# Reshaping a nanobody against a RelE/StbE toxin

The starting design is a nanobody that lays its CDR3 loop along a strand of its target, a RelE/StbE family addiction module toxin from Corynebacterium, while CDR2 and the framework rest against the target's helices.

Target sequence: MDYNIAFTRQAKRELQKIHQGNRKQYQRIKRAIGGLAKDPYPPGSIALSGRSGRRIRVGNYRVLYSVEEQEVLVEVFTVGARGNVYKR

Starting nanobody: EVKLVESGGGLVQPGGSLRLSCAASGFKFDTDDAGWYRQTPGKQRDLVADIGDDDRPDYGDSVKGRFTISRDNTKNTVYLQMNSLKPEDTAVYYCARDEEYGDIFIMYWGQGTQVTVSS

Predicted starting complex, target first:
């Protein structure tokens, strides 16, 4: 089952900054996000504490997303470095 | 409605070349990232090449120097020129593009085009 992938405007802006500053990390992050289409619950995906959604790790970056099972949709709402997403 | 149609796949011998096309309709003239992915049975779709709004291309390590992504905004089409093809390039190739809807962007895929590299 292939989920559709959506991005919030914030997540798109964050990805664009990463693309401009670190192309290798951008590719790794895009590959990981693409993998969520086939399996939104890969190894290392965990539920967020204190809010809805999940996260995966890609090197020093975190991808925060929600899974809308009825719509068959993964929505990426944050991409950021480890230290910046800790207190959310 | 947004639609992506891939073409240009086929059977080719090792060392040969193919040019894939991804024609888009329903997108705005100035679009965000576009890319080519490929998939073999039982595996995830791998990013092969992408091109952003800055027209800077980027490639996966296994295809650098052999593949070239480009786009023609007057035709709303993205291309993948594939040279020096190897059997390990055999896969279904998909193009993907984003489309903005209010505060979100949805990534759309084409149906894919088969590329087979075999003697």
């Amino acid at each position: 089952m292939d989920y559709n992938i959506a991005f919030t405007r914030q997540a798109k802006r964050e990805l664009q900054k990463i693309h401009q500053g670190n192309r290798k990390q951008y590719q790794r992050i895009k590959r990981a996000i693409g993998g969520l289409a086939k399996d939104p619950y890969p190894p290392g995906s965990i539920a967020l504490s204190g809010r809805s959604g999940r996260r995966i790790r890609v090197g020093n970056y975190r991808v925060l997303y929600s899974v809308e099972e009825q719509e068959v949709l993964v929505e990426v709402f944050t991409v950021g470095a480890r230290g910046n997403v800790y207190k959310r | 409605e947004v639609k992506l149609v891939e073409s240009g796949g086929g059977l080719v011998q090792p060392g040969g070349s193919l040019r894939l096309s991804c024609a888009a309709s329903g997108f705005k003239f100035d679009t965000d990232d576009a890319g080519w992915y490929r998939q073999t049975p039982g595996k995830q779709r791998d990013l092969v090449a992408d091109i952003g709004d800055d027209d800077r291309p980027d490639y996966g390590d296994s295809v650098k120097g052999r593949f070239t992504i480009s786009r023609d905004n007057t035709k709303n089409t993205v291309y993948l020129q594939m040279n020096s093809l190897k059997p390990e390039d055999t896969a279904v190739y998909y193009c993907a593009r984003d489309e903005e809807y209010g505060d979100i962007f949805i990534m759309y895929w084409g149906q894919g085009t088969q590329v087979t590299v075999s003697s």

Numbering runs sequentially along each chain and follows no antibody scheme. Binder F105 and M107 pair backbone to backbone with target F7 and I5. Around them, acidic side chains meet basic ones: binder D33 and D98 bridge to target K12, E100 and D103 to target R9, and D58 to target R23.

All structures and outcomes here are computed, so any shift in binding is a prediction rather than a measurement. Each mutant is compared with the working design, the best one so far.

## R56→I, D58→N, E100→P and G102→P

What happens when CDR2 sheds charges and CDR3 gains prolines? Predicted affinity falls sharply, and the mutant cannot be placed reliably on the target. Removing R56 ends its like-charge encounter with target R23, but the acids that bridged to target R23 and R9 go too. No single change can be blamed.

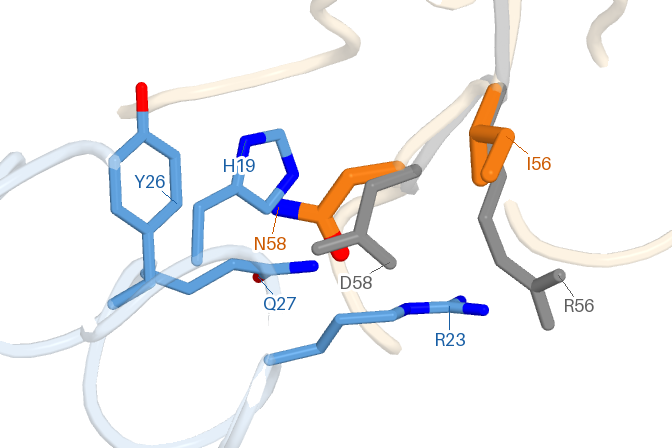
D58→N and R56→I are overlaid on the earlier pose near target H19, R23, Y26 and Q27, with old side chains gray, new ones orange and target residues blue. Each close-up shows one of several predicted models, with close polar atoms joined by dashes; only those that persist from model to model count as bonds in the text.

## D33→G and I104→M

How does glycine in CDR1 combine with methionine in CDR3? Predicted affinity holds about level. Position 33 loses its salt bridge to target K12 and hydrogen bond to target Y26. M104 settles against target A6 and E75, where isoleucine only grazed the surface, and CDR2 gains hydrogen bonds to target H19. Gains and losses may cancel, and the starting design stays.

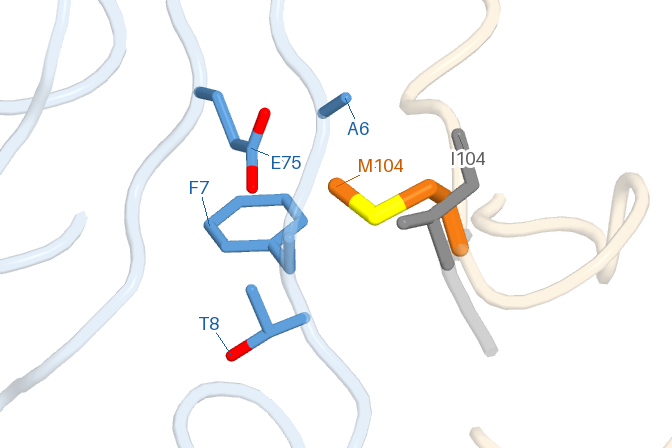
I104→M is shown beside target A6, F7, T8 and E75.

## Y59→Q and I104→P

What about glutamine at 59 with proline at 104? The pair is expected to reduce affinity greatly, and no dependable pose emerges. Y59 bonded to target Q27 through its backbone, which glutamine could also do. Proline is the likelier culprit, as it may distort the neighbouring strand pairing, but it is not tested alone.

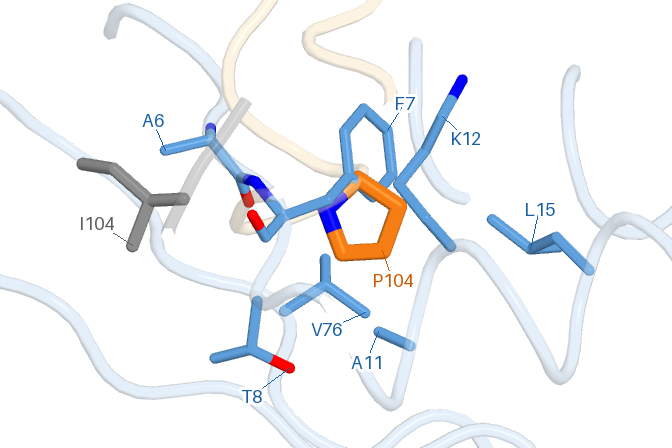
I104→P is overlaid on the earlier pose near target A6, F7, T8 and K12.

## F105→V

Does side-chain size matter at 105? With valine, predicted affinity falls. The backbone bond to target F7 survives, but where phenylalanine lay against target R9 and K12, valine lies against F7 and K12. The ring's reach to the arginine probably helps.

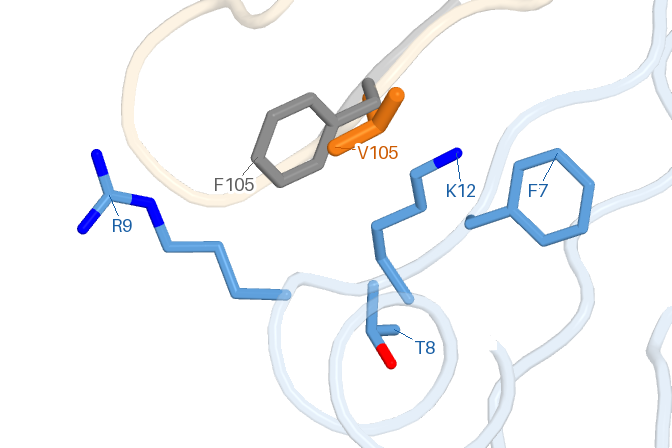
F105→V is shown with target F7, T8, R9 and K12.

## G52→H, D53→S, I104→R and F105→V

What if that valine comes with histidine at 52, serine at 53 and arginine at 104? Predicted affinity rises, and this becomes the working design.

R104 turns a glancing contact into salt bridges with target E68 and E75, an acidic patch in a largely basic site. Where glycine made no lasting contact, H52 nestles against target H19 and Y26 and hydrogen-bonds to H19. S53 has no stable partner, V105 keeps its backbone bond, and R56 leaves target R23. Since valine alone was unfavorable, the gain presumably comes from among the other changes.

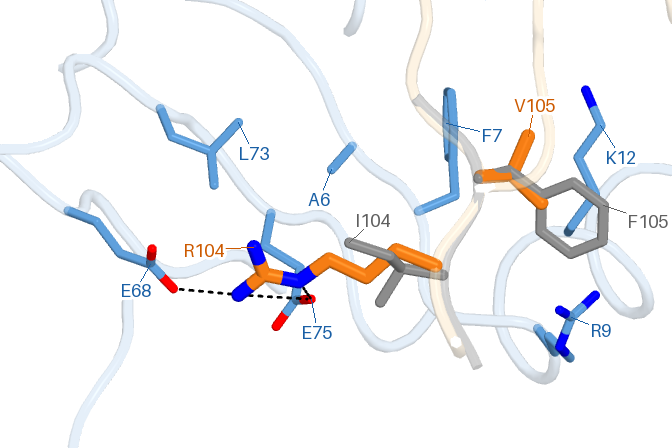
F105→V and I104→R are shown with target F7, K12, E68 and E75.

## E100→D and G102→P

How does the CDR3 tip respond to a shorter acid and a proline? Predicted affinity is essentially unchanged, and neither change is kept here. D100 still bridges to target R9, and the backbone bond that G102 made to that arginine passes to binder Y101, apparently an even exchange.

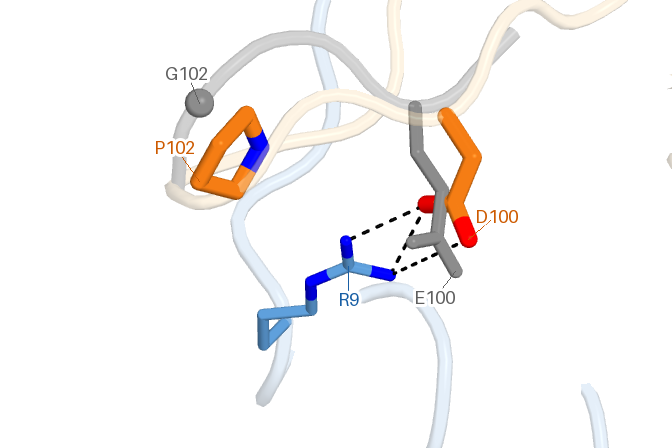
E100→D and G102→P are shown beside target R9.

## R56→E

What does reversing the charge at 56 do? It leaves predicted affinity about where it was, so arginine stays. E56 forms a salt bridge with target R23 where R56 had no steady partner. An exposed ion pair may barely repay the cost of displacing water.

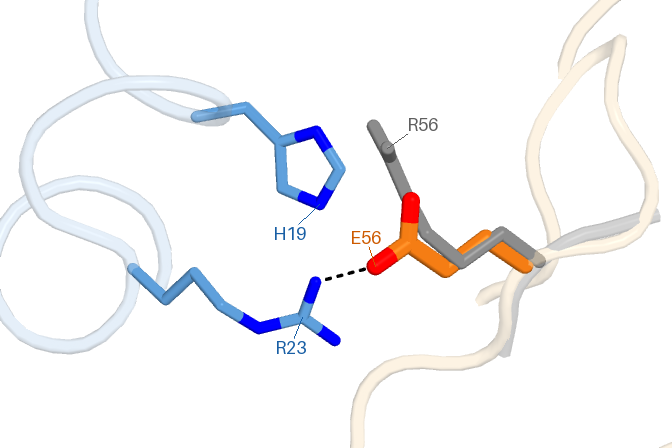
R56→E is shown near target H19 and R23.

## D33→L

What if leucine takes the place of aspartate at 33? This is expected to reduce affinity. The salt bridge to target K12 disappears, and leucine only brushes K12 and Y26. The lost charge pairing is a plausible cause; in the earlier glycine mutant, new contacts elsewhere may have masked the same loss.

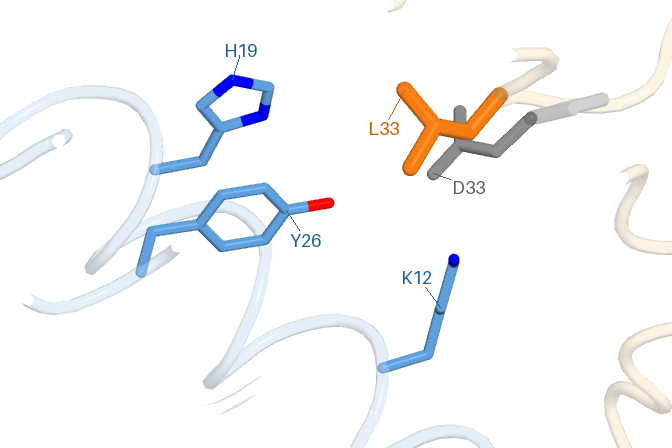
D33→L is shown with target K12, H19 and Y26.

## D98→T, G102→R, V105→L and I106→V

How does this broader rewrite of CDR3 fare? Predicted affinity falls. T98 gives up the salt bridge to target K12, and R102 the backbone bond to target R9. L105 leans on target K12, V106 remains in light contact, and binder D50 gains a bridge to target K30, but these seem insufficient to cover the losses.

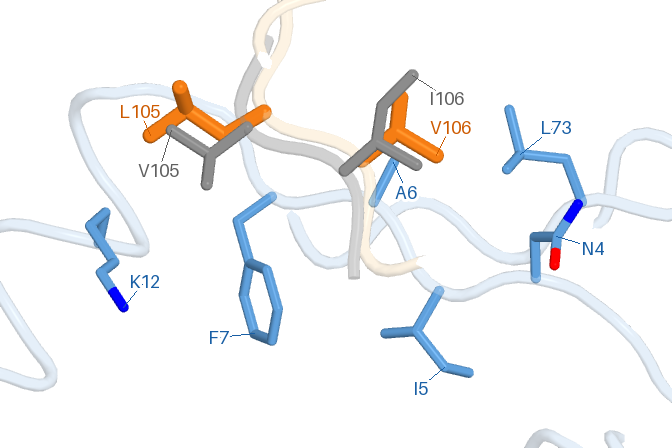
V105→L and I106→V are shown along target N4, I5, A6, F7 and K12.

## D98→E and E100→D

What follows from lengthening one acid and shortening another? The combination is expected to enhance affinity, and both changes are carried forward. E98 keeps the bridge to target K12 and also reaches target K30. D100 lets go of target R9, and binder H52 loses its hydrogen bond to target H19. The contacts suggest that glutamate's extra reach outweighs these losses.

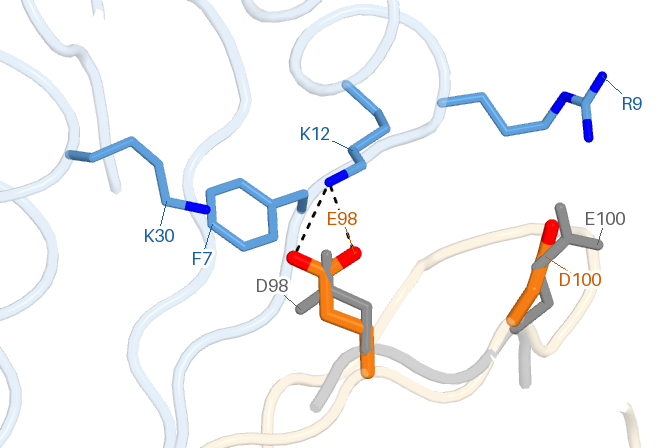
D98→E and E100→D are shown with target F7, R9, K12 and K30.

## G102→P

What does proline at 102 do in this background? Predicted affinity rises, and proline joins the working design. The backbone bond to target R9 again passes to binder Y101, while V105 closes onto target F7 and K12, although R104 loses target E68. Proline may steady the loop in a useful shape.

This mutant differs from the earlier, neutral E100→D and G102→P mutant only by E98, which supports a real contribution from that glutamate.

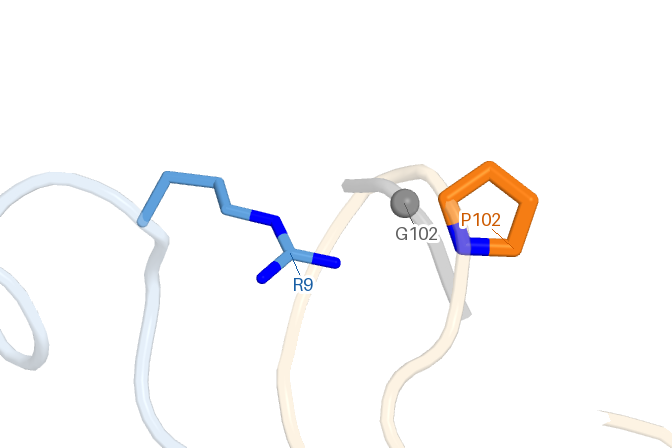
G102→P is shown next to target R9.

## D30→P and E99→N

What comes of proline at 30 and asparagine at 99? Together they are expected to enhance affinity, and both are kept. Neither position holds a steady target contact before or after, so direct contacts do not explain the result. Elsewhere, binder Y37 and Q39 now meet target G34 and K38, while E98 loses target K30 and R56 returns near target R23. A shift in how the nanobody sits is one possibility.

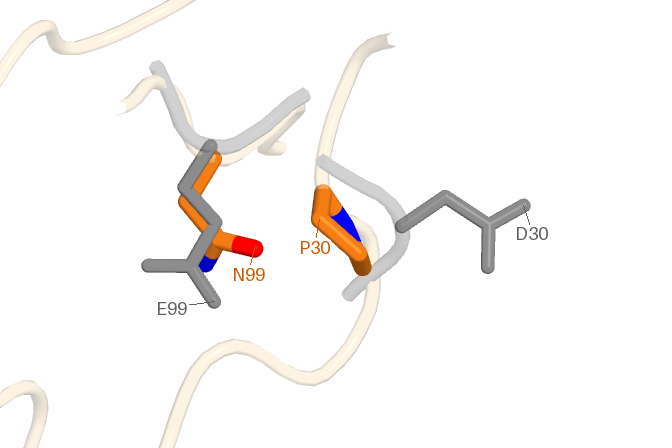
D30→P and E99→N are shown with no target residue close enough to draw.

## T31→N and Y101→L

And asparagine at 31 with leucine at 101? Predicted affinity falls. Position 31 still has no stable partner, and L101 preserves the backbone bond to target R9, so the local contacts offer no explanation. Framework packing against target G34, G35 and K38 is lost, which may outweigh gains at target H19 and F7.

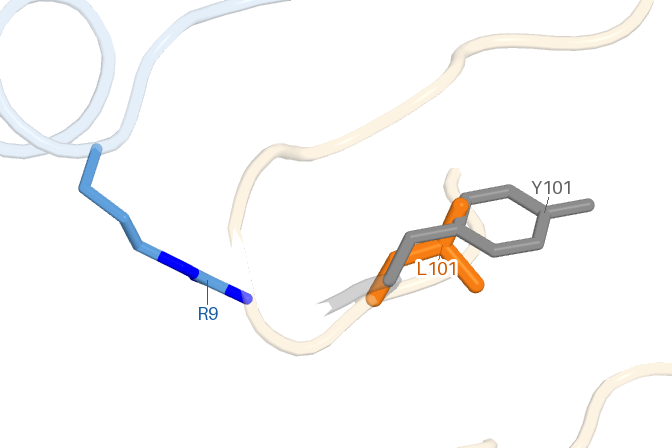
Y101→L is shown beside target R9.

## D33→E, D50→H, R104→E and I106→D

What happens when these changes span all three loops? Predicted affinity falls steeply, with no trustworthy pose. E104 would face target E68 and E75 with a like charge, H50 removes the acid that engaged target Y26 and K30, and D106 puts a charge where isoleucine covered target A6. Any of these could contribute.

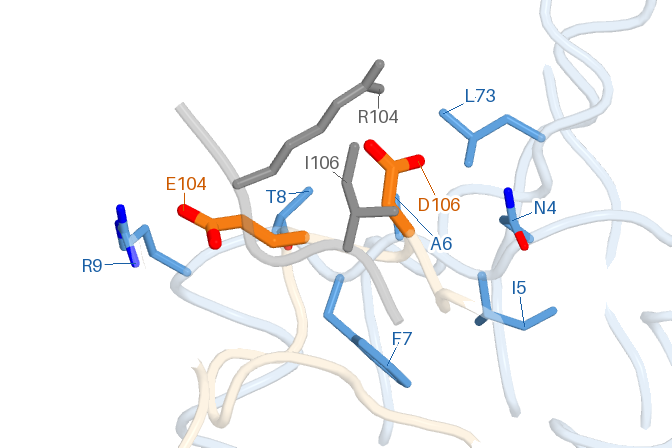
R104→E and I106→D are overlaid on the earlier pose near target N4, A6, T8 and L73.

## D33→E, D58→Q, R104→M and M107→K

What if E33 comes instead with Q58, M104 and K107? This set is expected to reduce affinity greatly, and the mutant's placement is uncertain. Neutral residues at 58 and 104 cannot keep the salt bridges to target R23, E68 and E75, and lysine brings a charge to where methionine lay against hydrophobic target I5. Their separate effects are unknown.

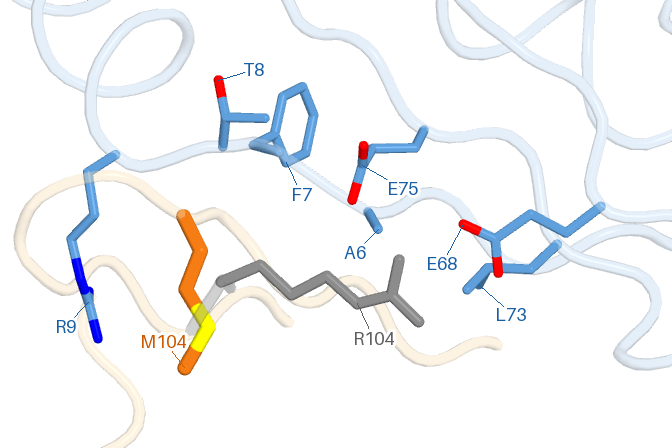
R104→M is overlaid on the earlier pose near target A6, E68, L73 and E75.

## D58→W

How does a large aromatic residue do at 58? Predicted affinity falls. Tryptophan rests against target R23 and Q27, but lacks aspartate's salt bridge to R23 and hydrogen bond to target H19. Framework contacts with target G34, G35 and K38 also vanish. Bulk seems a poor substitute for these polar interactions.

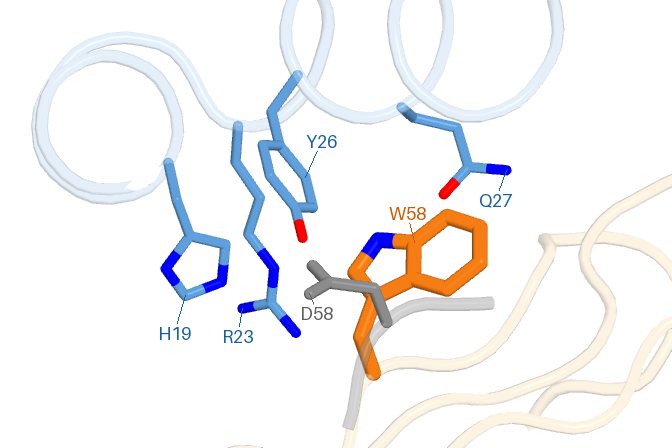
D58→W is shown among target H19, R23, Y26 and Q27.

## R56→L

What difference does an uncharged leucine make at 56? Predicted affinity scarcely moves, and the working design stands. The like-charge approach to target R23 gives way to a backbone hydrogen bond. Together with the glutamate result, this suggests that the side chain here matters little.

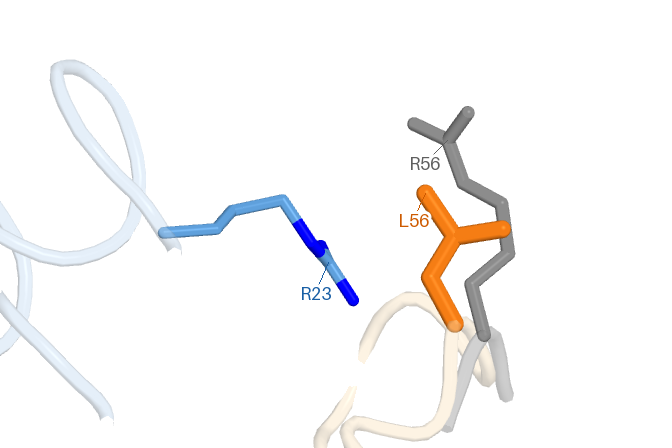
R56→L is shown beside target R23.

## Y108→Q

What is the effect of glutamine in place of tyrosine at 108? Predicted affinity falls by a large margin. Tyrosine pressed against target N4, which glutamine only skims. Binder I106, Y37 and Q39 also lose their packing, despite some gains elsewhere. The ring may brace this end of the interface as well as touching the target.

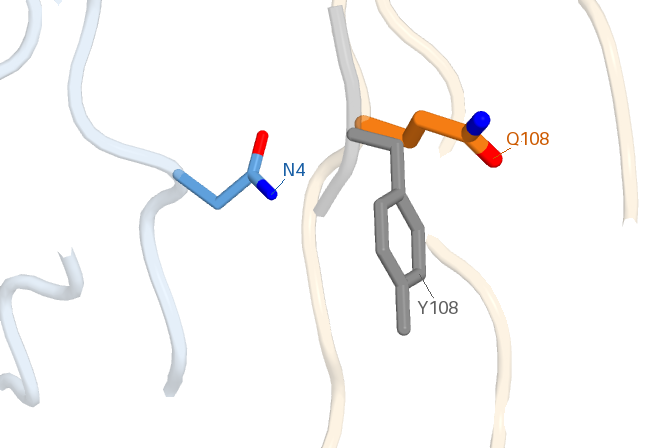
Y108→Q is shown next to target N4.

## D58→H and I106→Y

How do rings at both 58 and 106 fare? They are expected to reduce affinity severely. Y106 keeps the contact with target A6 and adds L73, but H58 hardly reaches target R23 and Q27 and loses aspartate's polar bonds. Binder D50 also releases target Y26 and K30. A disrupted CDR2 network is a likely cause, though the changes are not separated.

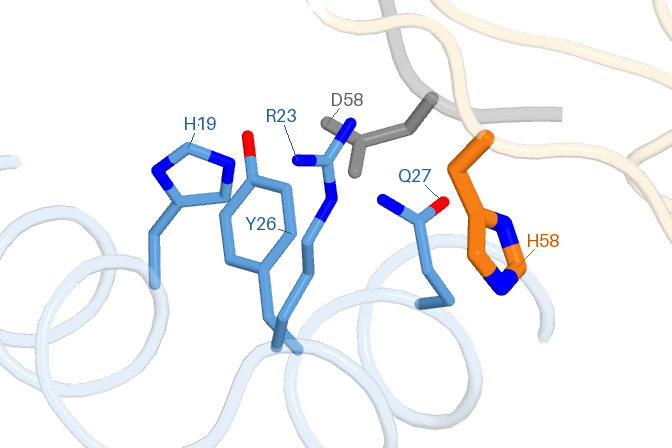
D58→H is shown with target H19, R23, Y26 and Q27.

## The resulting design and what the target wants

The best design overall is the one reached with D30→P and E99→N. It also carries G52→H, D53→S, D98→E, E100→D, G102→P, I104→R and F105→V. Its predicted affinity is far above that of the start, and its interface is modelled with confidence.

Final nanobody: EVKLVESGGGLVQPGGSLRLSCAASGFKFPTDDAGWYRQTPGKQRDLVADIHSDDRPDYGDSVKGRFTISRDNTKNTVYLQMNSLKPEDTAVYYCARENDYPDRVIMYWGQGTQVTVSS

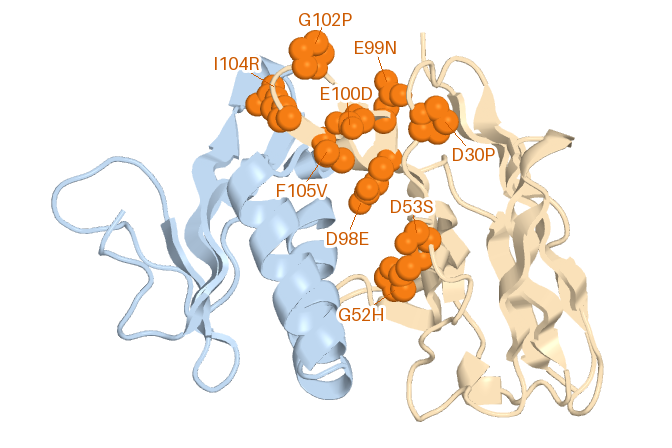
The whole final complex shows the target in pale blue and the binder in pale orange, with side chains that differ from the start as orange spheres.

The predictions favor a CDR3 strand that pairs with target F7 and I5 through binder positions 105 and 107, with hydrophobic side chains from 105 to 107 and tyrosine at 108 against target N4. They favor matched charges around that strand: acids at 33 and 98 for target K12, preferably glutamate at 98; aspartates at 50 and 58 for target K30 and R23; an acid at 100 near target R9; and arginine at 104 for target E68 and E75. Histidine at 52 against target H19 and Y26, proline at 102 in the final loop, and framework packing on target G34, G35 and K38 complete the favored arrangement, while position 56 tolerates varied chemistry.

The predictions disfavor trading the acids at 33 or 58 for hydrophobic bulk, or the ring at 108 for glutamine. On the weaker evidence of combined changes, they also argue against proline or an acid at 104 and charged side chains at 106 or 107.